Variants of a minibinder against a bacterial DUF3997 domain-containing protein

The target was a DUF3997 domain-containing protein from bacteria.

Target sequence: MFINRKGLKISVLMALMLLLAGCGPSDERLVGPYLLAHIDSQKDMYLCYELPEGNCVGRIQKTVFAVGWDERYIVAKRHPDNDRKIVQYFFLEMEKDSVTGPMTEESFHQHARLLGLPAFSKTIRQLE

Starting binder sequence: MKKRLILDPRDDGKLFDKYLREAVKSLEEVEKLLEYLKKYSDNEEEFEEMKRYLDKRAKEIEAQ

Predicted starting complex, target first:
Amino acid sequence: MFINRKGLKISVLMALMLLLAGCGPSDERLVGPYLLAHIDSQKDMYLCYELPEGNCVGRIQKTVFAVGWDERYIVAKRHPDNDRKIVQYFFLEMEKDSVTGPMTEESFHQHARLLGLPAFSKTIRQLE
Amino acid sequence: MKKRLILDPRDDGKLFDKYLREAVKSLEEVEKLLEYLKKYSDNEEEFEEMKRYLDKRAKEIEAQ
């Protein structure tokens, strides 16, 4: 007696469909609940905190173009109002889920030395 | 494919309303989001701002 071998193909197709269900907006998980995500355009790139149901609460507003992280901190740079001539710096302490910023580059480097903030490790070239 | 919402009270209200219209289609979804936002918001001011948009969305759904 043979069990239906087409049942195996159906299981593979369902597994494949589950994998495709994860191919929506191209968000990038940095660490834990923290994502780089956009809605319609990469110009709407946020750093956000993922909720259990998959939506995200903003932590650093669009348009984030560079980030770095370690086990304690996330650092980010953004252009406010899509103005590429202005750069605002931020850091986030993950244990407290707290954001510090906007700040100038000079102020950021002072905090980076005092706190041991991570280096920027990812730049979205199209948004820089 | 369900679109991810990014809930940020600092956003342009037109942008936030657009995303809610696209991704939140029922009163049950509004209620669930309000529950999560109350739990995960850092402060009451942020929660109340987001709640205003969701209450508006709920009224829109009721009017359909």
């Amino acid at each position: 007696m043979f069990i239906n071998r087409k049942g195996l193909k159906i299981s593979v197709l369902m597994a494949l469909m589950l994998l495709l269900a994860g191919c929506g907006p191209s968000d990038e998980r940095l660490v834990g609940p923290y994502l780089l995500a956009h809605i319609d355009s990469q110009k709407d790139m946020y750093l956000c905190y993922e909720l259990p149901e998959g939506n995200c609460v903003g932590r650093i507003q669009k348009t984030v173009f560079a980030v770095g992280w370690d086990e304690r901190y996330i650092v980010a740079k953004r252009h406010p109002d899509n103005d590429r001539k202005i750069v605002q710096y931020f850091f986030l302490e993950m244990e407290k889920d707290s954001v510090t910023g906007p700040m100038t580059e000079e102020s950021f480097h002072q905090h980076a030395r005092l706190l041991g903030l991570p280096a920027f490790s990812k730049t979205i070239r199209q948004l820089e | 494919m369900k679109k991810r919402l990014i809930l940020d009270p600092r956003d342009d209200g037109k942008l936030f309303d657009k995303y809610l219209r696209e991704a939140v289609k029922s009163l049950e979804e509004v209620e669930k989001l309000l529950e999560y936002l109350k739990k995960y918001s850092d402060n009451e001011e942020e929660f109340e701002e987001m709640k205003r948009y969701l209450d508006k969305r709920a009224k829109e759904i009721e009017a359909q």

All structures and changes in binding described here were computed, not measured.

1. The I6Q candidate was set against the starting design, the first parent sequence, and its predicted binding was inferior. On the binder's strand, I6 had nestled among target A37, H38, I39 and Y46. With glutamine there, the binder could not be placed reliably, probably because a polar amide suited this largely nonpolar patch poorly.

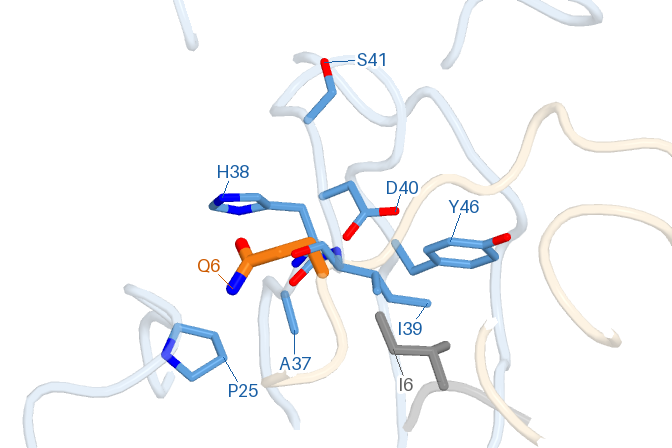
I6Q overlaid on the parent's pose near target A37, H38, I39 and Y46, with the old side chain gray, the new one orange and target residues blue. These views use one predicted model apiece and draw its polar contacts as dashes; the text follows the consensus of the predictions, so the two can differ.

2. With D42A, binding would probably be greatly improved. The binder's loop residue D42 had sat close to target D97, acid against acid, whereas alanine only grazed target R59. Relief of that repulsion was the likely benefit, although binder L33 lost its contact with target N55. This candidate became the parent sequence.

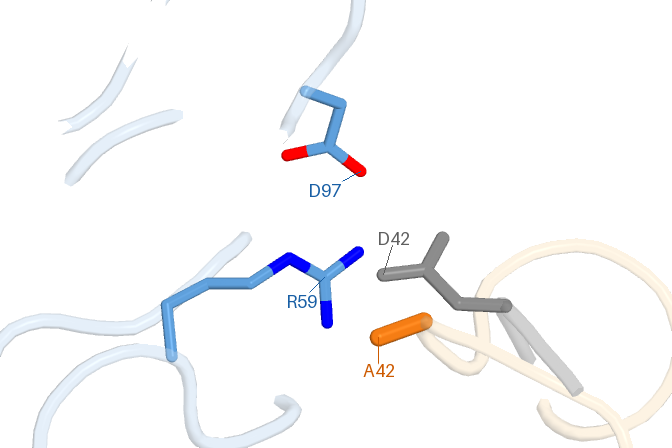
D42A beside target R59 and D97.

3. The verdict on L7I was sharply reduced binding in the prediction. The backbone of binder L7 had hydrogen-bonded to target C56 and G58, pairing strand with strand, and the candidate gave no dependable complex. Isoleucine usually suits strands, but its branch next to the backbone may have crowded this pairing.

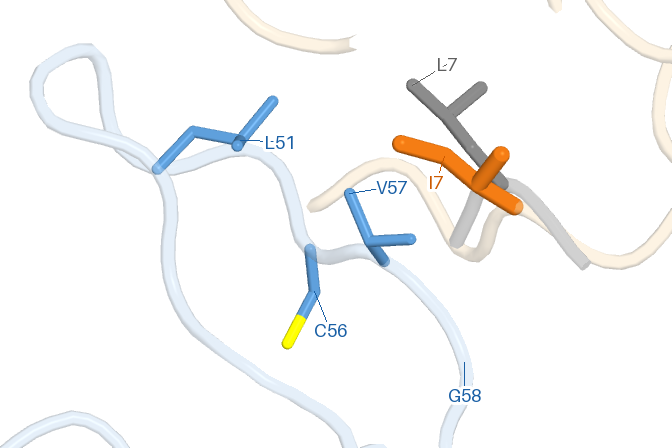
L7I overlaid on the parent's pose, with target C56, V57 and G58.

4. Together, K3R, L7I and R10K were expected to weaken binding severely. Binder K3 had touched target I39 and formed a salt bridge with target D40, while binder R10 lay against target Q61. Both charges were conserved, yet the binder's placement became uncertain. L7I had been damaging alone, so the other swaps could not be judged.

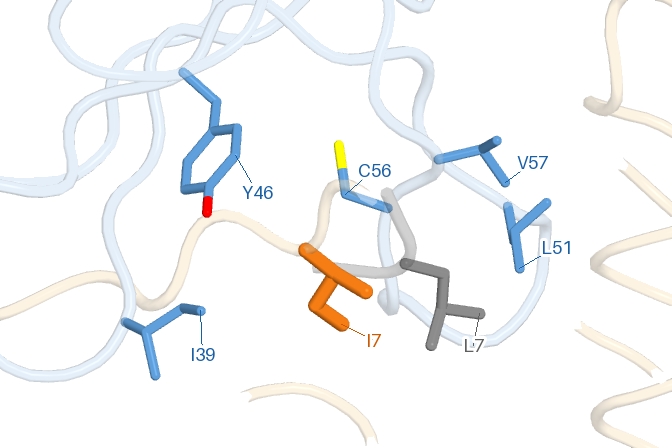
L7I in the combined candidate, overlaid on the parent's pose near target L51, C56 and V57.

5. The candidate with L37V and S41A was compared with the parent sequence, and its computed binding was far superior. On the binder's second helix, valine gave up the contact L37 had made with target V57, while loop position 41 still only brushed target V57 and R59. Elsewhere, binder R10 traded a hydrogen bond with target Q61 for one to the target R59 backbone, binder D11 left target Y46 and formed a salt bridge with target R78, and binder D12 met target K62. Smaller side chains may have let the binder settle differently, but neither swap could be credited alone. Both were carried forward.

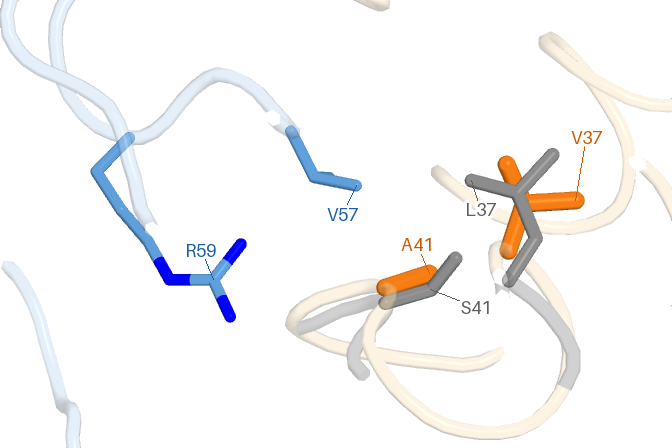
L37V and S41A beside target V57 and R59.

6. With L5Y, L15I and Y36T, binding would probably be improved. Binder Y5 kept the backbone hydrogen bonds to target N55 and C56, and binder L7 took over the packing against that asparagine. On the binder's first helix, position 15 moved from target D44 and K62 to target I39 and Y46, plausibly better company for a nonpolar side chain. Binder T36 retained target L51 but no longer reached target P52 or E53, and binder D11 and D12 lost contacts. The swaps' separate effects were unresolved, and all three entered the parent sequence.

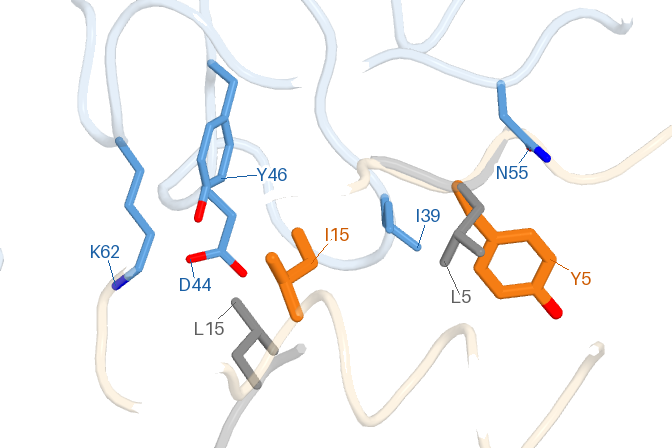
L5Y and L15I with target I39, D44, Y46, N55 and K62.

7. The predicted verdict on R4K with I6T was greatly reduced binding. Binder R4 had formed salt bridges with target D27 and E50 and a hydrogen bond to the target G54 backbone, while binder I6 covered the patch around target I39. No trustworthy arrangement emerged. Lysine lacks arginine's broad hydrogen-bonding head, and threonine is smaller and more polar than isoleucine, so either could have been responsible.

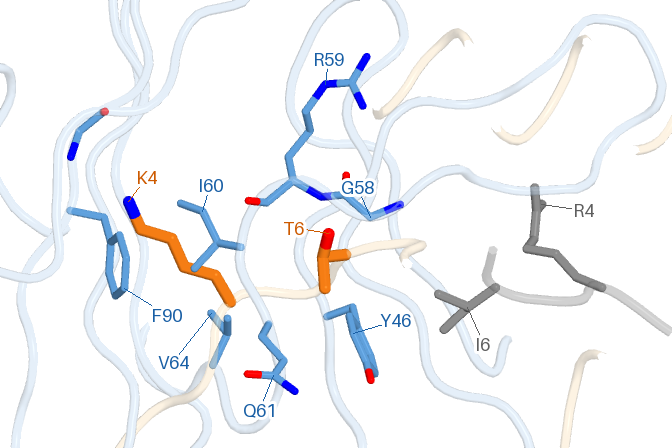
R4K and I6T overlaid on the parent's pose, with target Y46, G58, R59, I60 and Q61.

8. E46K was expected to weaken binding considerably. On the binder's third helix, E46 had only skimmed target G58. Lysine found no lasting partner, and binder Y19 gained a hydrogen bond to target N55. These contacts did not explain the loss, though the charge reversal may have acted at longer range.

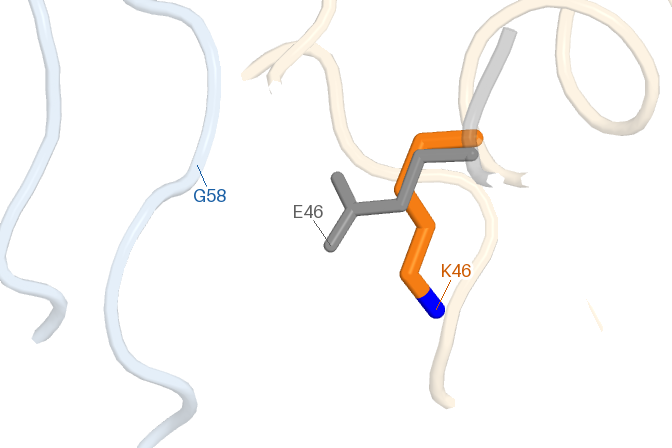
E46K near target G58.

9. Set against the parent sequence, the candidate with Y5E, D8F and D11E was far inferior in modelled binding. Binder Y5 had paired with the target strand, binder D8 had fitted against target Y46 and G58, and binder D11 had formed a salt bridge with target K62. The new complex was too uncertain to read. Crowding by phenylalanine was one possible cause, but no swap was isolated.

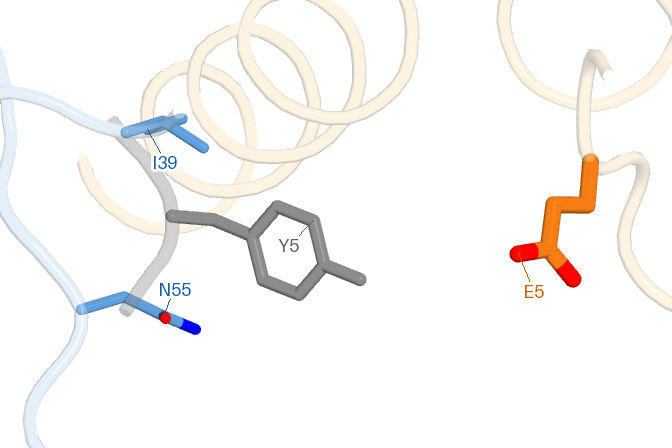
Y5E overlaid on the parent's pose near target I39 and N55.

10. With Y40N, binding would probably be badly compromised. On the binder's second helix, Y40 had spread across target Y49, L51 and P52. Asparagine kept the backbone hydrogen bond to target R59 but lost the proline, and binder L7 and I15 also shed some packing. New contacts from binder D11 apparently could not replace a broad aromatic face on this nonpolar surface.

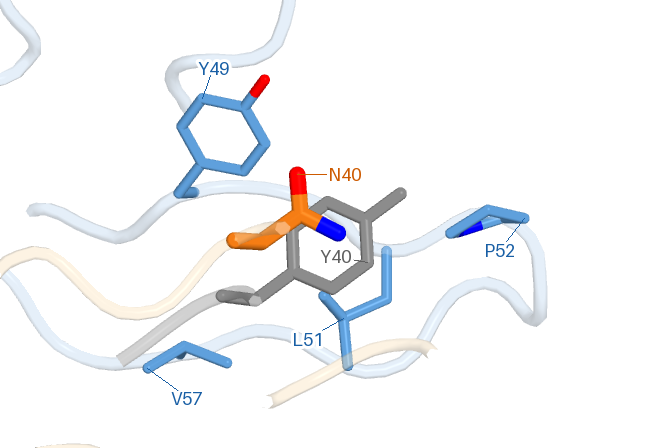
Y40N against target Y49, L51, P52 and V57.

11. The computed verdict on R4G was much weaker binding. Glycine forfeited the salt bridges to target D27 and E50 and the hydrogen bond to target G54, leaving only glancing contact with target H38 and I39. Binder R10 also lost its bond to the target R59 backbone. The acidic pair seemed to need a positive partner, and glycine may also have loosened the loop.

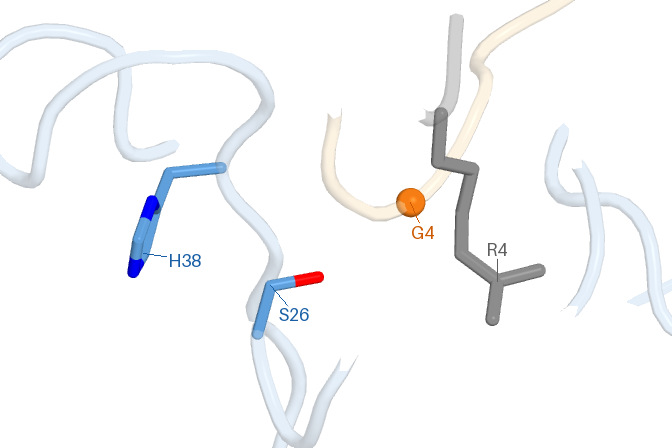
R4G near target S26 and H38, with the parent overlaid on the new pose.

12. Y5N with I15W was expected to weaken binding markedly. Binder N5 preserved the strand pairing and added a side-chain hydrogen bond to target N55. Binder W15 kept target I39 but exchanged target Y46 for D40, which lost its salt bridge to binder K18. The bulky indole may have fitted poorly, although neither swap was tried alone.

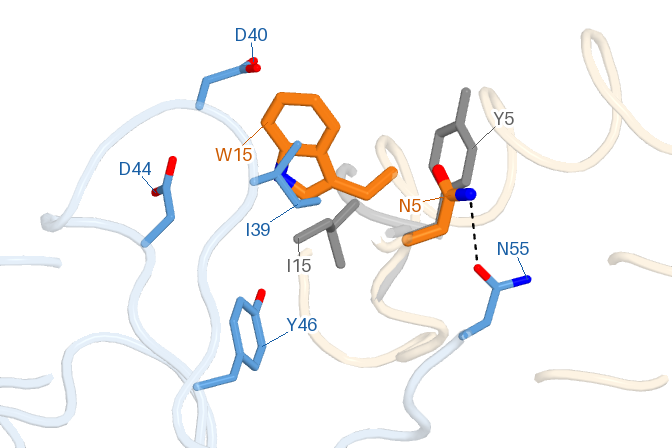
Y5N and I15W with target I39, D40, Y46 and N55.

13. The R10D candidate was weighed against the parent sequence, and its predicted binding was far inferior. Aspartate still rested against target Q61, but the hydrogen bond to the target R59 backbone disappeared. Arginine can reach a backbone carbonyl and donate to it, whereas a short carboxylate cannot, which probably contributed to the loss.

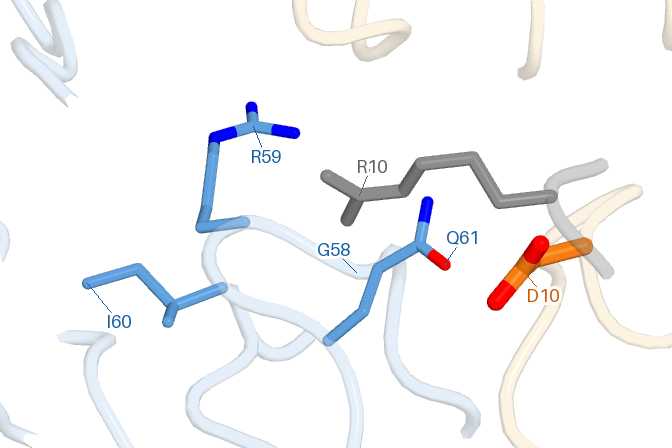
R10D beside target G58, R59, I60 and Q61.

14. With D8Y and T36R, binding would probably be heavily compromised. Binder D8 had lain against target Y46 and G58, and binder T36 against target L51, but the candidate had no convincing docked position. As in candidate 9, a ring at binder position 8 may have been too large, though arginine beside the target's leucine could also have hurt.

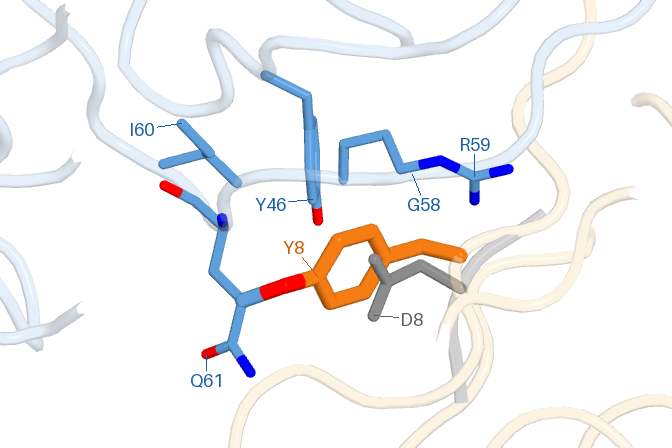
D8Y among target Y46, G58, R59 and Q61.

15. The verdict on E46N was a predicted reduction in binding. A faint contact with target G58 gave way to an equally faint one with target V57. Binder I15 lost target Y46, while binder D11 gained a hydrogen bond to target Q61. Direct contacts explained little, but neutralizing binder E46 cost less than reversing its charge had, suggesting that the negative charge mattered.

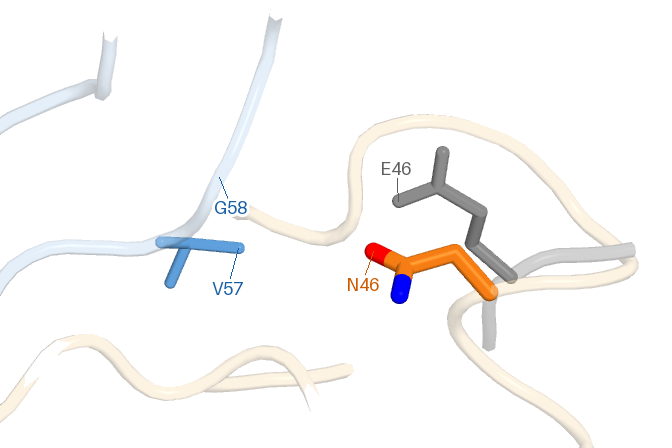
E46N near target V57 and G58.

16. K3H, I6L and R10H were together expected to weaken binding greatly. Binder K3 had by now been only loosely engaged, whereas binder I6 filled the patch around target I39 and Y46, and binder R10 bonded to the target R59 backbone. The candidate's binding mode was unresolved. Leucine's different shape and histidine's shorter reach at position 10 were both plausible causes.

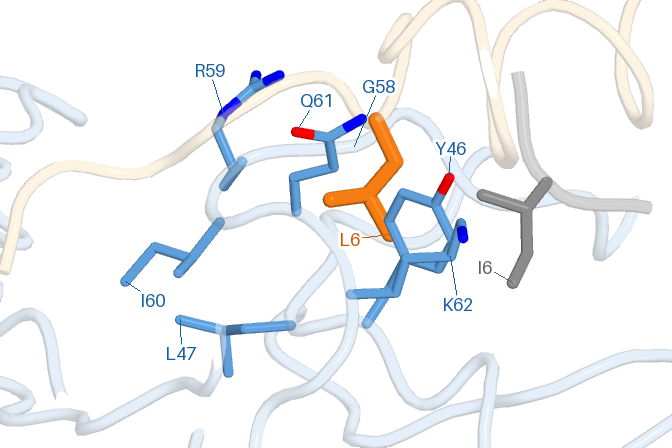
I6L overlaid on the parent's pose, with target Y46, L47, G58 and R59.

17. The K18N candidate was set against the parent sequence, and their computed binding was about the same. Binder K18 had formed a salt bridge with target D40, and asparagine made no persistent contact. That bridge apparently added little, as is common for charge pairs exposed to water. The swap was not kept.

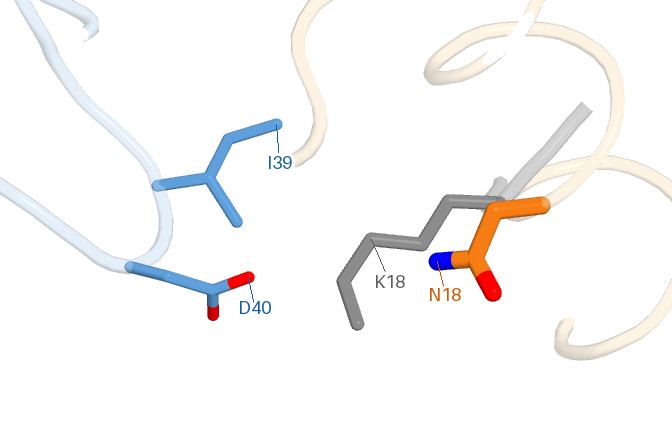
K18N near target I39 and D40.

18. With L7G, binding would probably be severely compromised. Binder L7 had leaned on target N55 and V57 while its backbone paired with target C56 and G58, and the glycine candidate could not be positioned with any certainty. Glycine removes that packing and favors strands poorly. Taken with L7I, this suggested that leucine's particular shape supported the pairing.

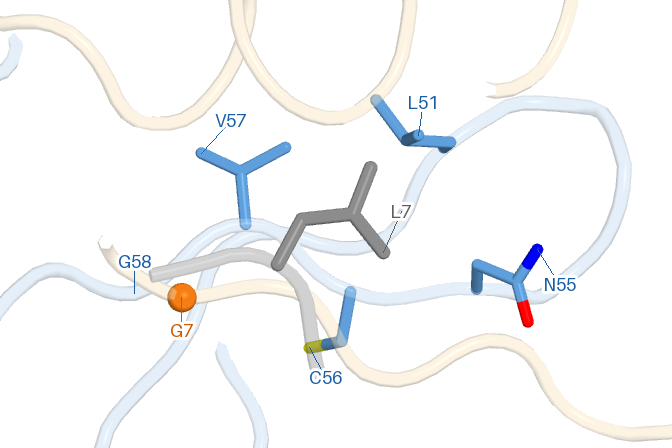
L7G overlaid on the parent's pose along target N55, C56, V57 and G58.

19. The modelled verdict on Y19T with A41W was greatly reduced binding. Binder position 19 lost a marginal contact with target N55. Where alanine had hardly reached the target, binder W41 pressed against target Y49, V57 and R59 and hydrogen-bonded to target D97. However, binder Y40, I15 and K18 lost target Y49, Y46 and D40, respectively. Tryptophan may have made its contacts by displacing better ones, but Y19T could not be excluded as a cause.

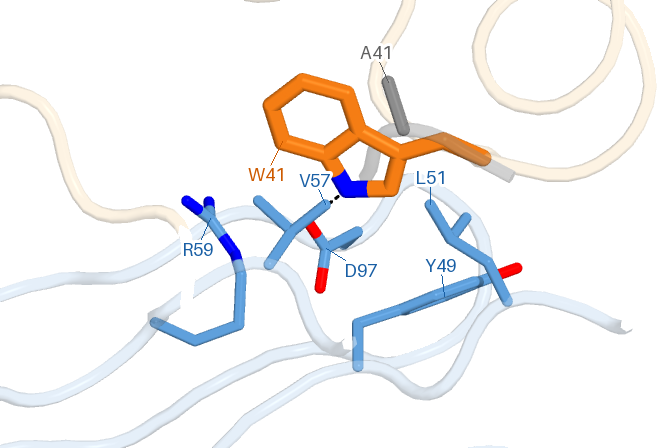
A41W among target Y49, V57, R59 and D97, with the parent overlaid on the new pose.

The best design was candidate 6, which carried L5Y, L15I, Y36T, L37V, S41A and D42A. It was predicted to bind far better than the start, and its interface was modelled with confidence.

Final binder sequence: MKKRYILDPRDDGKIFDKYLREAVKSLEEVEKLLETVKKYAANEEEFEEMKRYLDKRAKEIEAQ

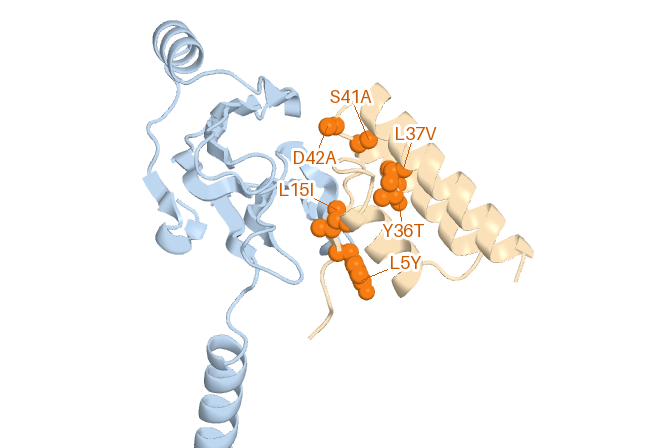
The whole final complex, with the target pale blue, the binder pale orange and side chains that differ from the start as orange spheres.

The predictions favored a binder strand whose backbone, at positions 5 and 7, hydrogen-bonded to target N55, C56 and G58. They preferred leucine at binder position 7, and isoleucine at 6 for the patch formed by target A37, H38, I39 and Y46. Arginines flanked that strand, with binder R4 meeting target D27 and E50, and binder R10 reaching the target R59 backbone. An aromatic ring at binder position 40 covered target Y49, L51 and P52. An acid was also favored at binder position 46 despite little contact, whereas the binder K18 salt bridge appeared dispensable.

Compact side chains at binder positions 37 and 41 and isoleucine at 15 did well, though only as parts of combined swaps. The predictions argued most clearly against an acid at binder position 42 beside target D97, glycine at binder positions 4 or 7, isoleucine at 7, a polar residue at 6, aspartate at 10, asparagine at 40 and a positive charge at 46. Large rings at binder positions 8, 15 and 41 also looked unfavorable, with less certainty because each came with other swaps.